# Nanobody substitutions against the pre-rRNA-processing protein TSR2 homolog

The target was the pre-rRNA-processing protein TSR2 homolog from Rhabditina.

Target sequence: MAEEASKEWKEIVDRVICAWSGYQLGIDFSSGGPDTLAKDEWFKEVVAEYILTTRGLKADDLEEWLNNVLYTEFNLILEDESVYPTSAFLLEALGYFKHNDRVRLDQMLNSLPSSETVREVNRKSRPECSDEEEDMEMDDISENSENEPADVSELPCHDS

Starting nanobody, numbered sequentially along the chain: EVQLVESGGGLVQPGRSLTLSCAASGFTISFNIMGWYRQAPGKQRELVALIFFRSTDYADSVKGRFTISRDNAKNSIYLQMNSLRPEDTALYYCAKIRNAKNAWDPDNYAYWGQGTQVTVSS

This is the structural model for those sequences.
């Protein structure tokens, strides 16, 4: 009923947020402090609820609201110009969701990068080199051996 | 229509406490930055406290004495004012604040109520 529709909308919002590389990079750096992971789960819930229950919400309004939440709860200001396109994407998806246009909604969701792709993009966007190399930022192939990283603990986005 | 209605002001002796309330209608406070301003006669309006989700902040002059809180089910915010001083005498306004980044700018609000008077005097 209405509760099932809200749960389904939350799943759509979760998918979009997990594809939002600038936000996910902030989570990877724990920008919300010691409680960043709990704040990430809360963020997905509050974004879904705000969009679903706010009448007449436009992309500029959602952008302003998202920037307020990111600033106050995550100490995060995204300068990659991604907040407006994410806002517009969410509102378009809401329109298809409310009109039960599953074909277009699925097309939008299938256009989003996977969580694995987002993590790979963000790993390459880190500002410092790995310290596995000698240092001098030589551009060799050495980057192929970075990583330790694949630490599977506590990934912020995974399917549930 | 947006409305903010403050209540709970009054005359109290120094050192006593008051709780101010603000009921909002026309929008949902749980998704918005809400705050309390005050203005004493002849002085500039100043932001006293704000709340947004779990985050709160306070003017230095009231830290440790005032606590802002909200009740999302009643769509209301509150200001608990302890250890009141004569310099806390002012008209207190509830407000919806526009922008978190510039929260302490005195013109950074979208709506405010009519205010409730707090007078702290012997």
């Amino acid at each position: 009923m209405a509760e099932e529709a809200s749960k389904e909308w939350k799943e759509i919002v979760d998918r979009v947020i997990c594809a939002w590389s600038g936000y996910q990079l902030g989570i990877d750096f724990s920008s919300g402090g010691p409680d960043t992971l709990a704040k990430d789960e809360w963020f997905k819930e509050v974004v879904a609820e705000y969009i679903l229950t706010t009448r007449g919400l436009k992309a500029d309004d959602l952008e302003e609201w998202l920037n307020n939440v990111l600033y106050t709860e995550f100490n995060l200001i995204l300068e990659d110009e991604s907040v407006y396109p994410t806002s517009a994407f969410l509102l378009e998806a809401l329109g298809y969701f409310k009109h039960n246009d599953r074909v277009r909604l699925d097309q939008m969701l299938n256009s989003l990068p996977s969580s694995e792709t987002v993590r790979e993009v963000n790993r390459k966007s880190r500002p410092e080199c790995s310290d596995e190399e000698e240092d001098m930022e030589m551009d060799d192939i050495s980057e192929n051996s970075e990583n330790e990283p694949a630490d599977v603990s506590e990934l912020p986005c995974h399917d549930s | 229509e947006v409305q903010l209605v403050e209540s709970g002001g009054g005359l109290v002796q120094p050192g006593r406490s008051l709780t101010l309330s603000c009921a909002a209608s026309g929008f949902t406070i749980s998704f918005n930055i809400m705050g309390w301003y005050r203005q004493a006669p002849g002085k500039q309006r100043e932001l006293v406290a704000l709340i947004f989700f779990r985050s709160t902040d306070y003017a230095d002059s009231v830290k440790g004495r005032f606590t802002i809180s909200r009740d999302n089910a009643k769509n209301s915010i509150y200001l608990q004012m302890n250890s009141l001083r004569p310099e806390d005498t002012a008209l207190y306004y509830c407000a919806k604040i526009r922008n978190a980044k510039n929260a302490w700018d005195p013109d950074n609000y979208a709506y405010w109520g009519q205010g409730t008077q707090v007078t702290v005097s012997s």

All structures and binding effects described here were computed, and none was measured.

## Round 1: A100L

The binder bearing A100L in CDR3 was predicted to underperform the parent sequence. Alanine had rested against target N68 and Y71. Leucine kept the backbone hydrogen bond to N68 but shifted its packing to Y71 and T72, while binder S55 lost its hydrogen bond to the T72 backbone. The site may have had too little room for leucine, and A100 was retained.

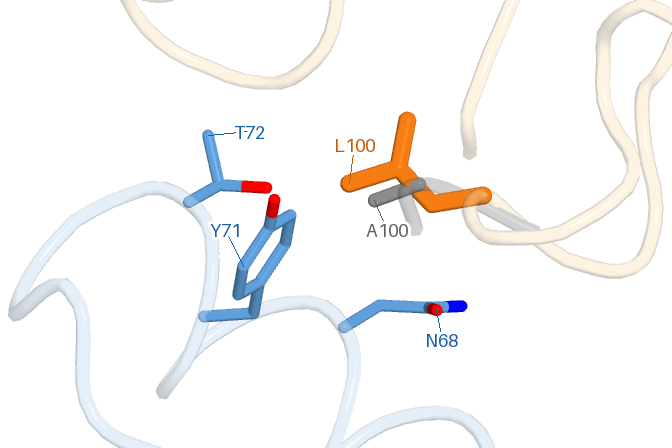
A100L, with the old side chain in gray, the new one in orange and target N68, Y71 and T72 in blue. Throughout, dashed lines are the polar contacts of just the one model drawn; some don't hold up in repeat predictions, and the text doesn't count them.

## Round 2: F31I

In the model, F31I in CDR1 appeared to leave the binder worse at binding the target. Phenylalanine had lain against target V46, E49 and Y50, with a backbone hydrogen bond to W65. The isoleucine variant could not be placed reliably, so there were no new contacts to explain the result. F31 stayed.

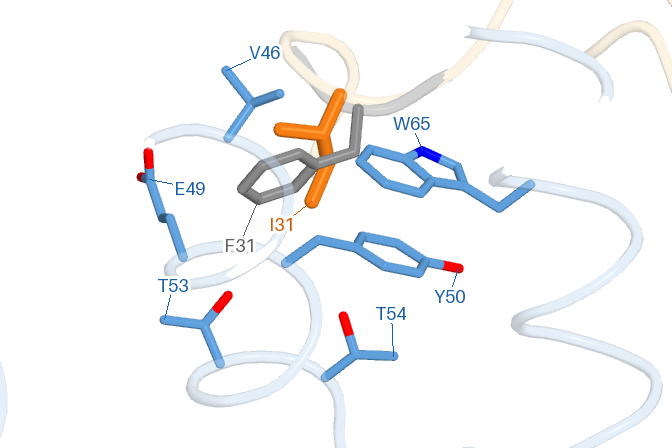
F31I with target V46, E49, Y50 and W65.

## Round 3: F53Y

The F53Y variant, altered in CDR2, was predicted to bind about as strongly as the parent sequence. Tyrosine preserved the hydrophobic contacts with target W42, V46 and W65 and also reached V69, while binder F31 lost touch with V46. The patch seemed to accept either ring, and the substitution was not carried forward.

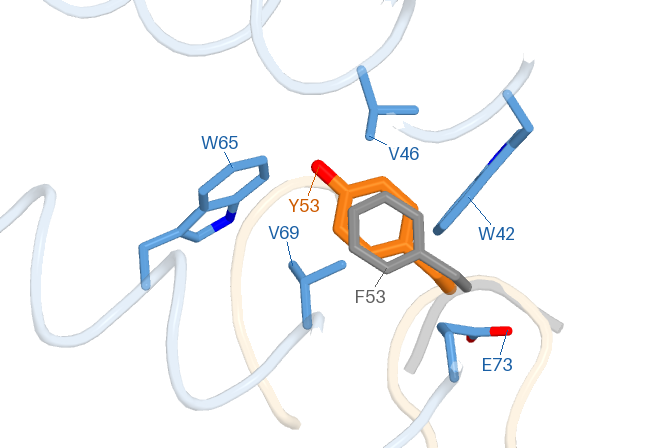
F53Y among target W42, V46, W65 and V69.

## Round 4: F31N

The computed verdict on F31N was neutral for binding. Asparagine gave up the ring's contacts with target V46 and E49 but still met Y50 and kept the backbone hydrogen bond to W65. This suggested that a large aromatic side chain was not essential at this CDR1 position. The parent sequence was unchanged.

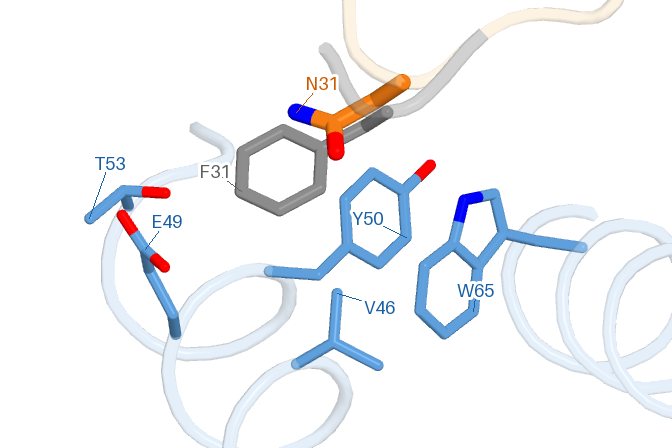
F31N beside target V46, E49, Y50 and W65.

## Round 5: S55I

The binder bearing S55I in CDR2 performed like the parent sequence in the prediction. Serine had formed hydrogen bonds to target E73 and the backbone of T72, whereas isoleucine, lacking a hydroxyl, simply leaned on E73. Either those bonds contributed little or the new packing made up for them. S55 was kept.

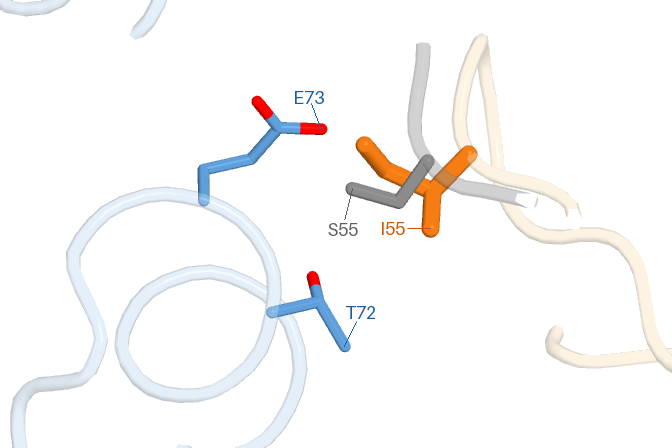
S55I next to target T72 and E73.

## Round 6: I33S

As modelled, I33S in CDR1 appeared to weaken binding relative to the parent sequence. Isoleucine had sat against target N68, but the smaller, polar serine found no lasting contact with the target. Binder S55 also lost its hydrogen bond to the target T72 backbone. Since round 5 had tolerated losing that bond, the missing N68 contact was the likelier cause. I33 remained.

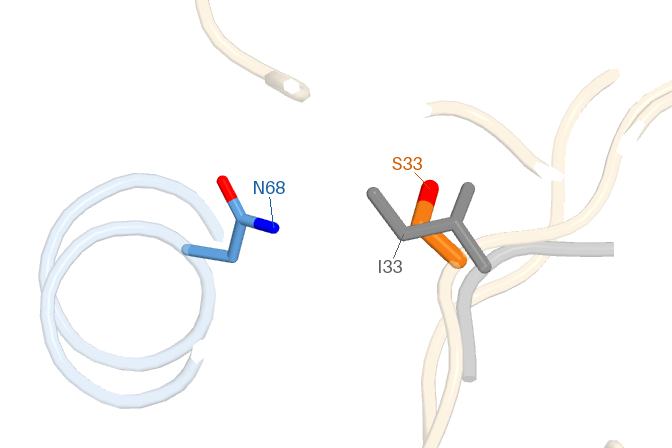
I33S with target N68.

## Round 7: K101R

The K101R variant, altered in CDR3, seemed from the prediction to bind more strongly than the parent sequence. Lysine had touched target Y71, and arginine held that contact while extending to I77 in a target loop. Both side chains are positive, so the gain probably came from arginine's longer reach and the broad, flat surface of its guanidinium group. K101R became part of the parent sequence.

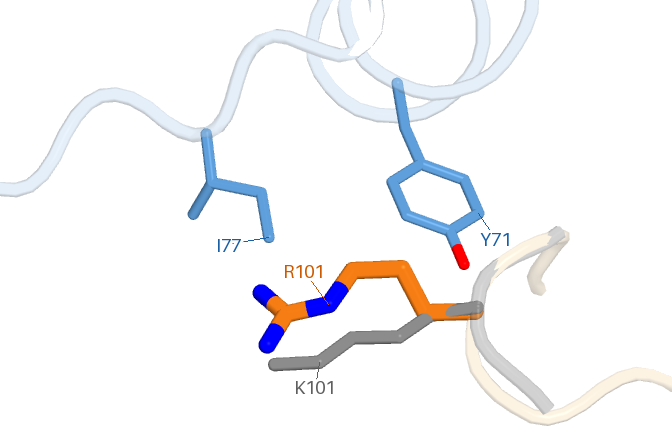
K101R alongside target Y71 and I77.

## Round 8: I33F

For I33F, the predicted effect was strongly destabilizing for binding. The phenylalanine ring met target T72 and gave up the contact that isoleucine had made with N68. A smaller and a larger residue had now both lost N68 and fared worse, which suggested that this position needed a close steric fit. The substitution was dropped.

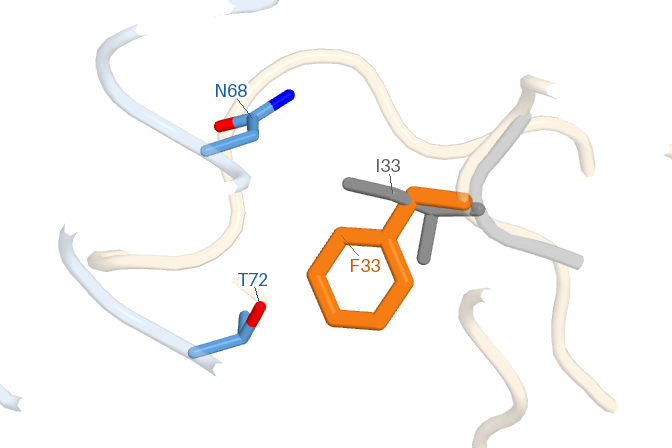
I33F with target N68 and T72.

## Round 9: T28N

The binder bearing T28N in CDR1 was predicted to outperform the parent sequence. Neither threonine nor asparagine made a persistent contact with the target, and the only change noted elsewhere was the loss of the hydrogen bond from binder S55 to the target T72 backbone. The contacts did not explain the improvement. T28N was carried forward with K101R.

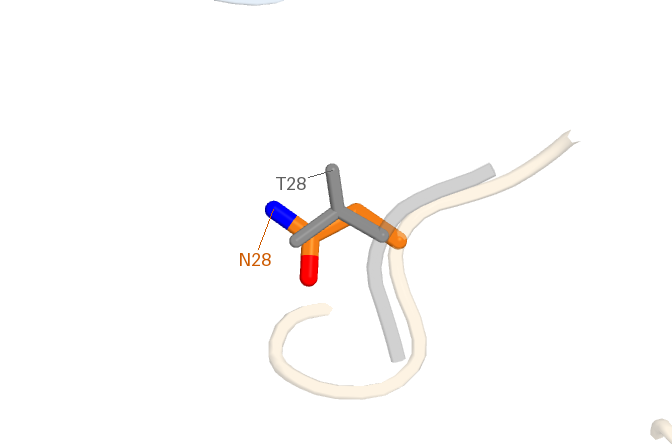
T28N, with no target residue near enough to be drawn.

## Round 10: F31V

In the model, F31V appeared to leave the binder worse at binding than the parent sequence. Valine retained the contact with target Y50 and the backbone hydrogen bond to W65 but lost V46 and E49. Asparagine had shown the same pattern without a penalty, so contacts alone did not account for the result. Valine and isoleucine both branch at the beta carbon, which may have suited this part of CDR1 poorly. F31 was again retained.

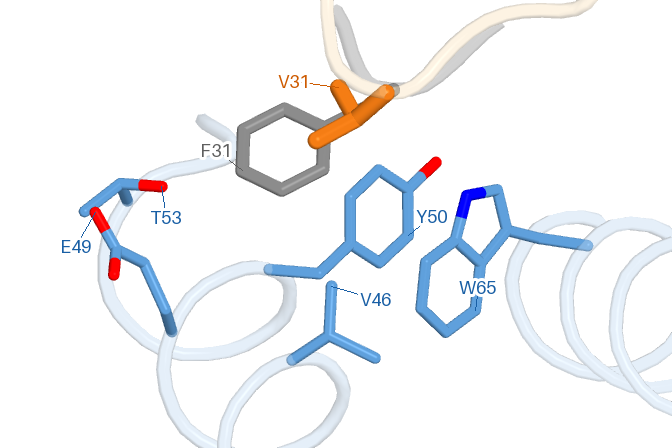
F31V near target V46, E49, Y50 and W65.

## Round 11: F52W

The F52W variant, altered in CDR2, was predicted to bind far less strongly than the parent sequence. Phenylalanine had fitted against N68, V69 and T72 on a target helix, and tryptophan kept only T72. The larger double ring probably could not settle into the same space. F52 stayed in place.

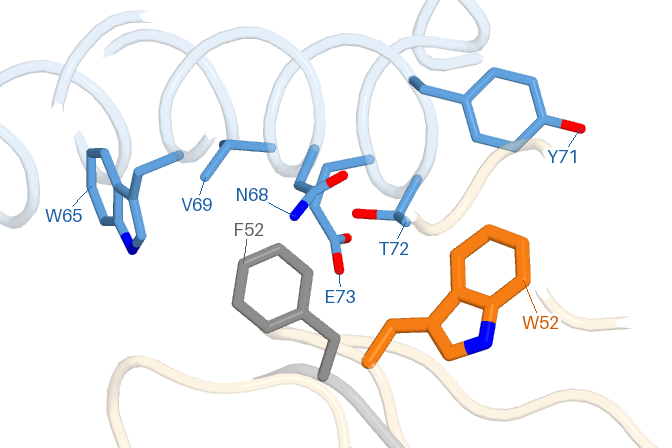
F52W with target W65, N68, V69 and T72.

## Round 12: F52Y

F52Y was computed to be neutral for binding. Like tryptophan, tyrosine kept target T72 and lost N68 and V69. Here, however, neighbouring binder F53 picked up N68 and V69 and a backbone hydrogen bond to E73, while letting go of V46. This compensation may explain why tyrosine was tolerated and tryptophan was not. The substitution was not adopted.

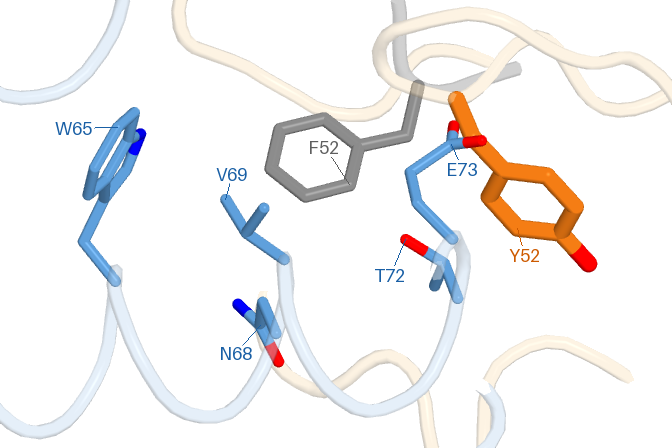
F52Y with target N68, V69, T72 and E73.

## Round 13: F53L

The binder bearing F53L outperformed the parent sequence in the prediction. Leucine held the contacts with target W42, V46 and W65 and added V69. Binder F52 gained target W65, while binder F31 lost V46. Binder R54 gained target W42 and recovered a salt bridge to E73 seen in the starting design.

Tyrosine at position 53 had also reached V69 without benefit, so the gain more plausibly came from the smaller leucine letting its CDR2 neighbours settle against the target. F53L joined the parent sequence.

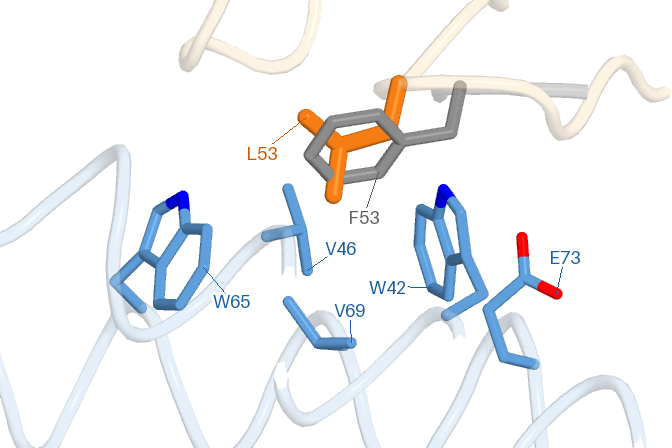
F53L among target W42, V46, W65, V69 and E73.

## Round 14: R54G

As modelled, R54G in CDR2 appeared to leave the binder far worse at binding than the parent sequence. Arginine had lain against target W42 and E73 and formed a salt bridge with the latter. Glycine offered only a backbone hydrogen bond to E73, although binder F31 regained target V46. Losing the charge pair and the packing probably drove the decline, perhaps along with added loop flexibility. R54 was kept.

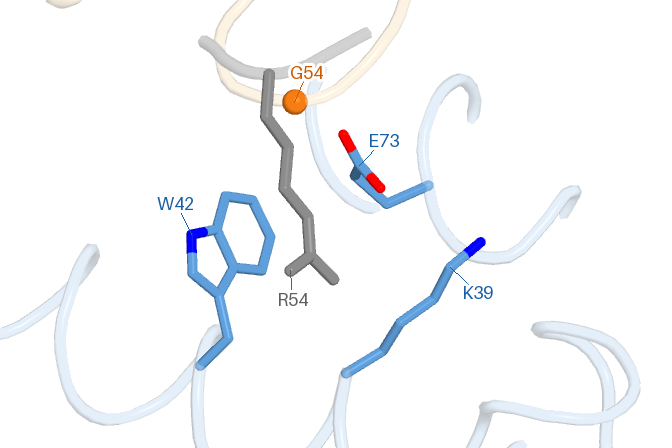
R54G beside target K39, W42 and E73.

## Round 15: I29V

The I29V variant, altered in CDR1, seemed in the model to bind about as strongly as the parent sequence. Neither residue engaged the target consistently, so shortening the side chain by a carbon presumably mattered little to the interface. I29 was retained.

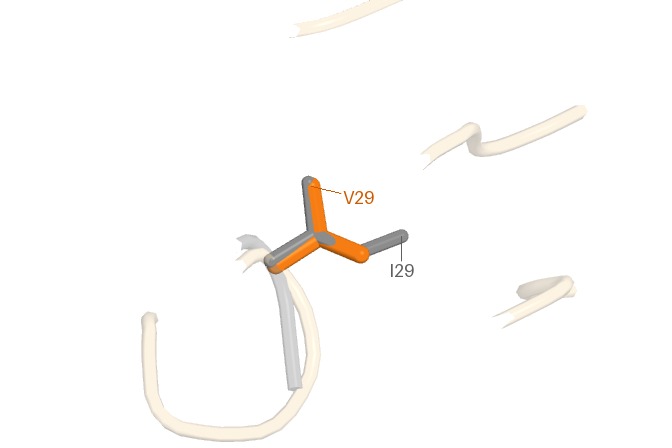
I29V, with no target residue close enough to show.

## The resulting design: T28N, F53L and K101R

The best design overall was the one from round 13, which combined T28N, F53L and K101R. It was predicted to bind far better than the starting nanobody, and its interface was modelled with confidence.

Final sequence: EVQLVESGGGLVQPGRSLTLSCAASGFNISFNIMGWYRQAPGKQRELVALIFLRSTDYADSVKGRFTISRDNAKNSIYLQMNSLRPEDTALYYCAKIRNARNAWDPDNYAYWGQGTQVTVSS

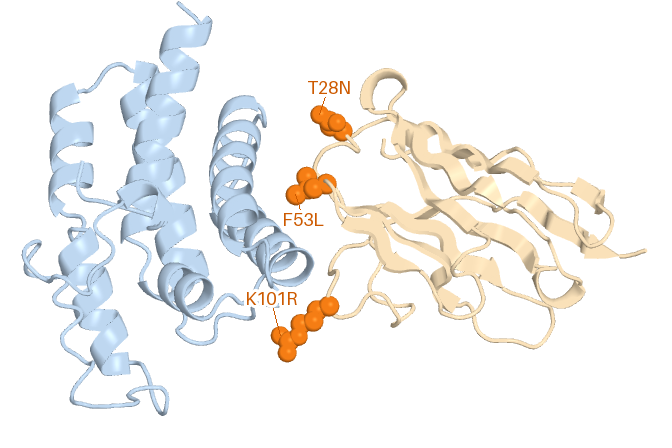
The whole final complex, with the target in pale blue, the binder in pale orange and the side chains changed by T28N, F53L and K101R as orange spheres.

## What this target wants from a binder

The predictions favored a CDR2 that fitted closely against the target's helices. Leucine at binder position 53 suited the hydrophobic patch of target W42, V46, W65 and V69 better than phenylalanine or tyrosine did. Position 52 did best with a single aromatic ring, with phenylalanine covering target W65, N68, V69 and T72. Arginine at 54 supplied both a long side chain against target W42 and a positive charge for E73, while position 55 accepted serine or isoleucine.

In CDR3, the predictions favored a small alanine at 100 and an arginine at 101 spanning target Y71 and I77. Binder R98 and A100 made backbone hydrogen bonds to target N68, which the medium-sized, aliphatic I33 of CDR1 also touched. Binder position 31 took phenylalanine or asparagine beside target Y50, and asparagine was preferred at 28 for reasons the contacts did not reveal.

The changes most clearly to avoid, by predicted binding, were added bulk against the target helix bearing N68 (I33F and F52W) and removal of the arginine side chain at 54. Serine at 33, leucine at 100 and beta-branched valine or isoleucine at 31 were also disfavored.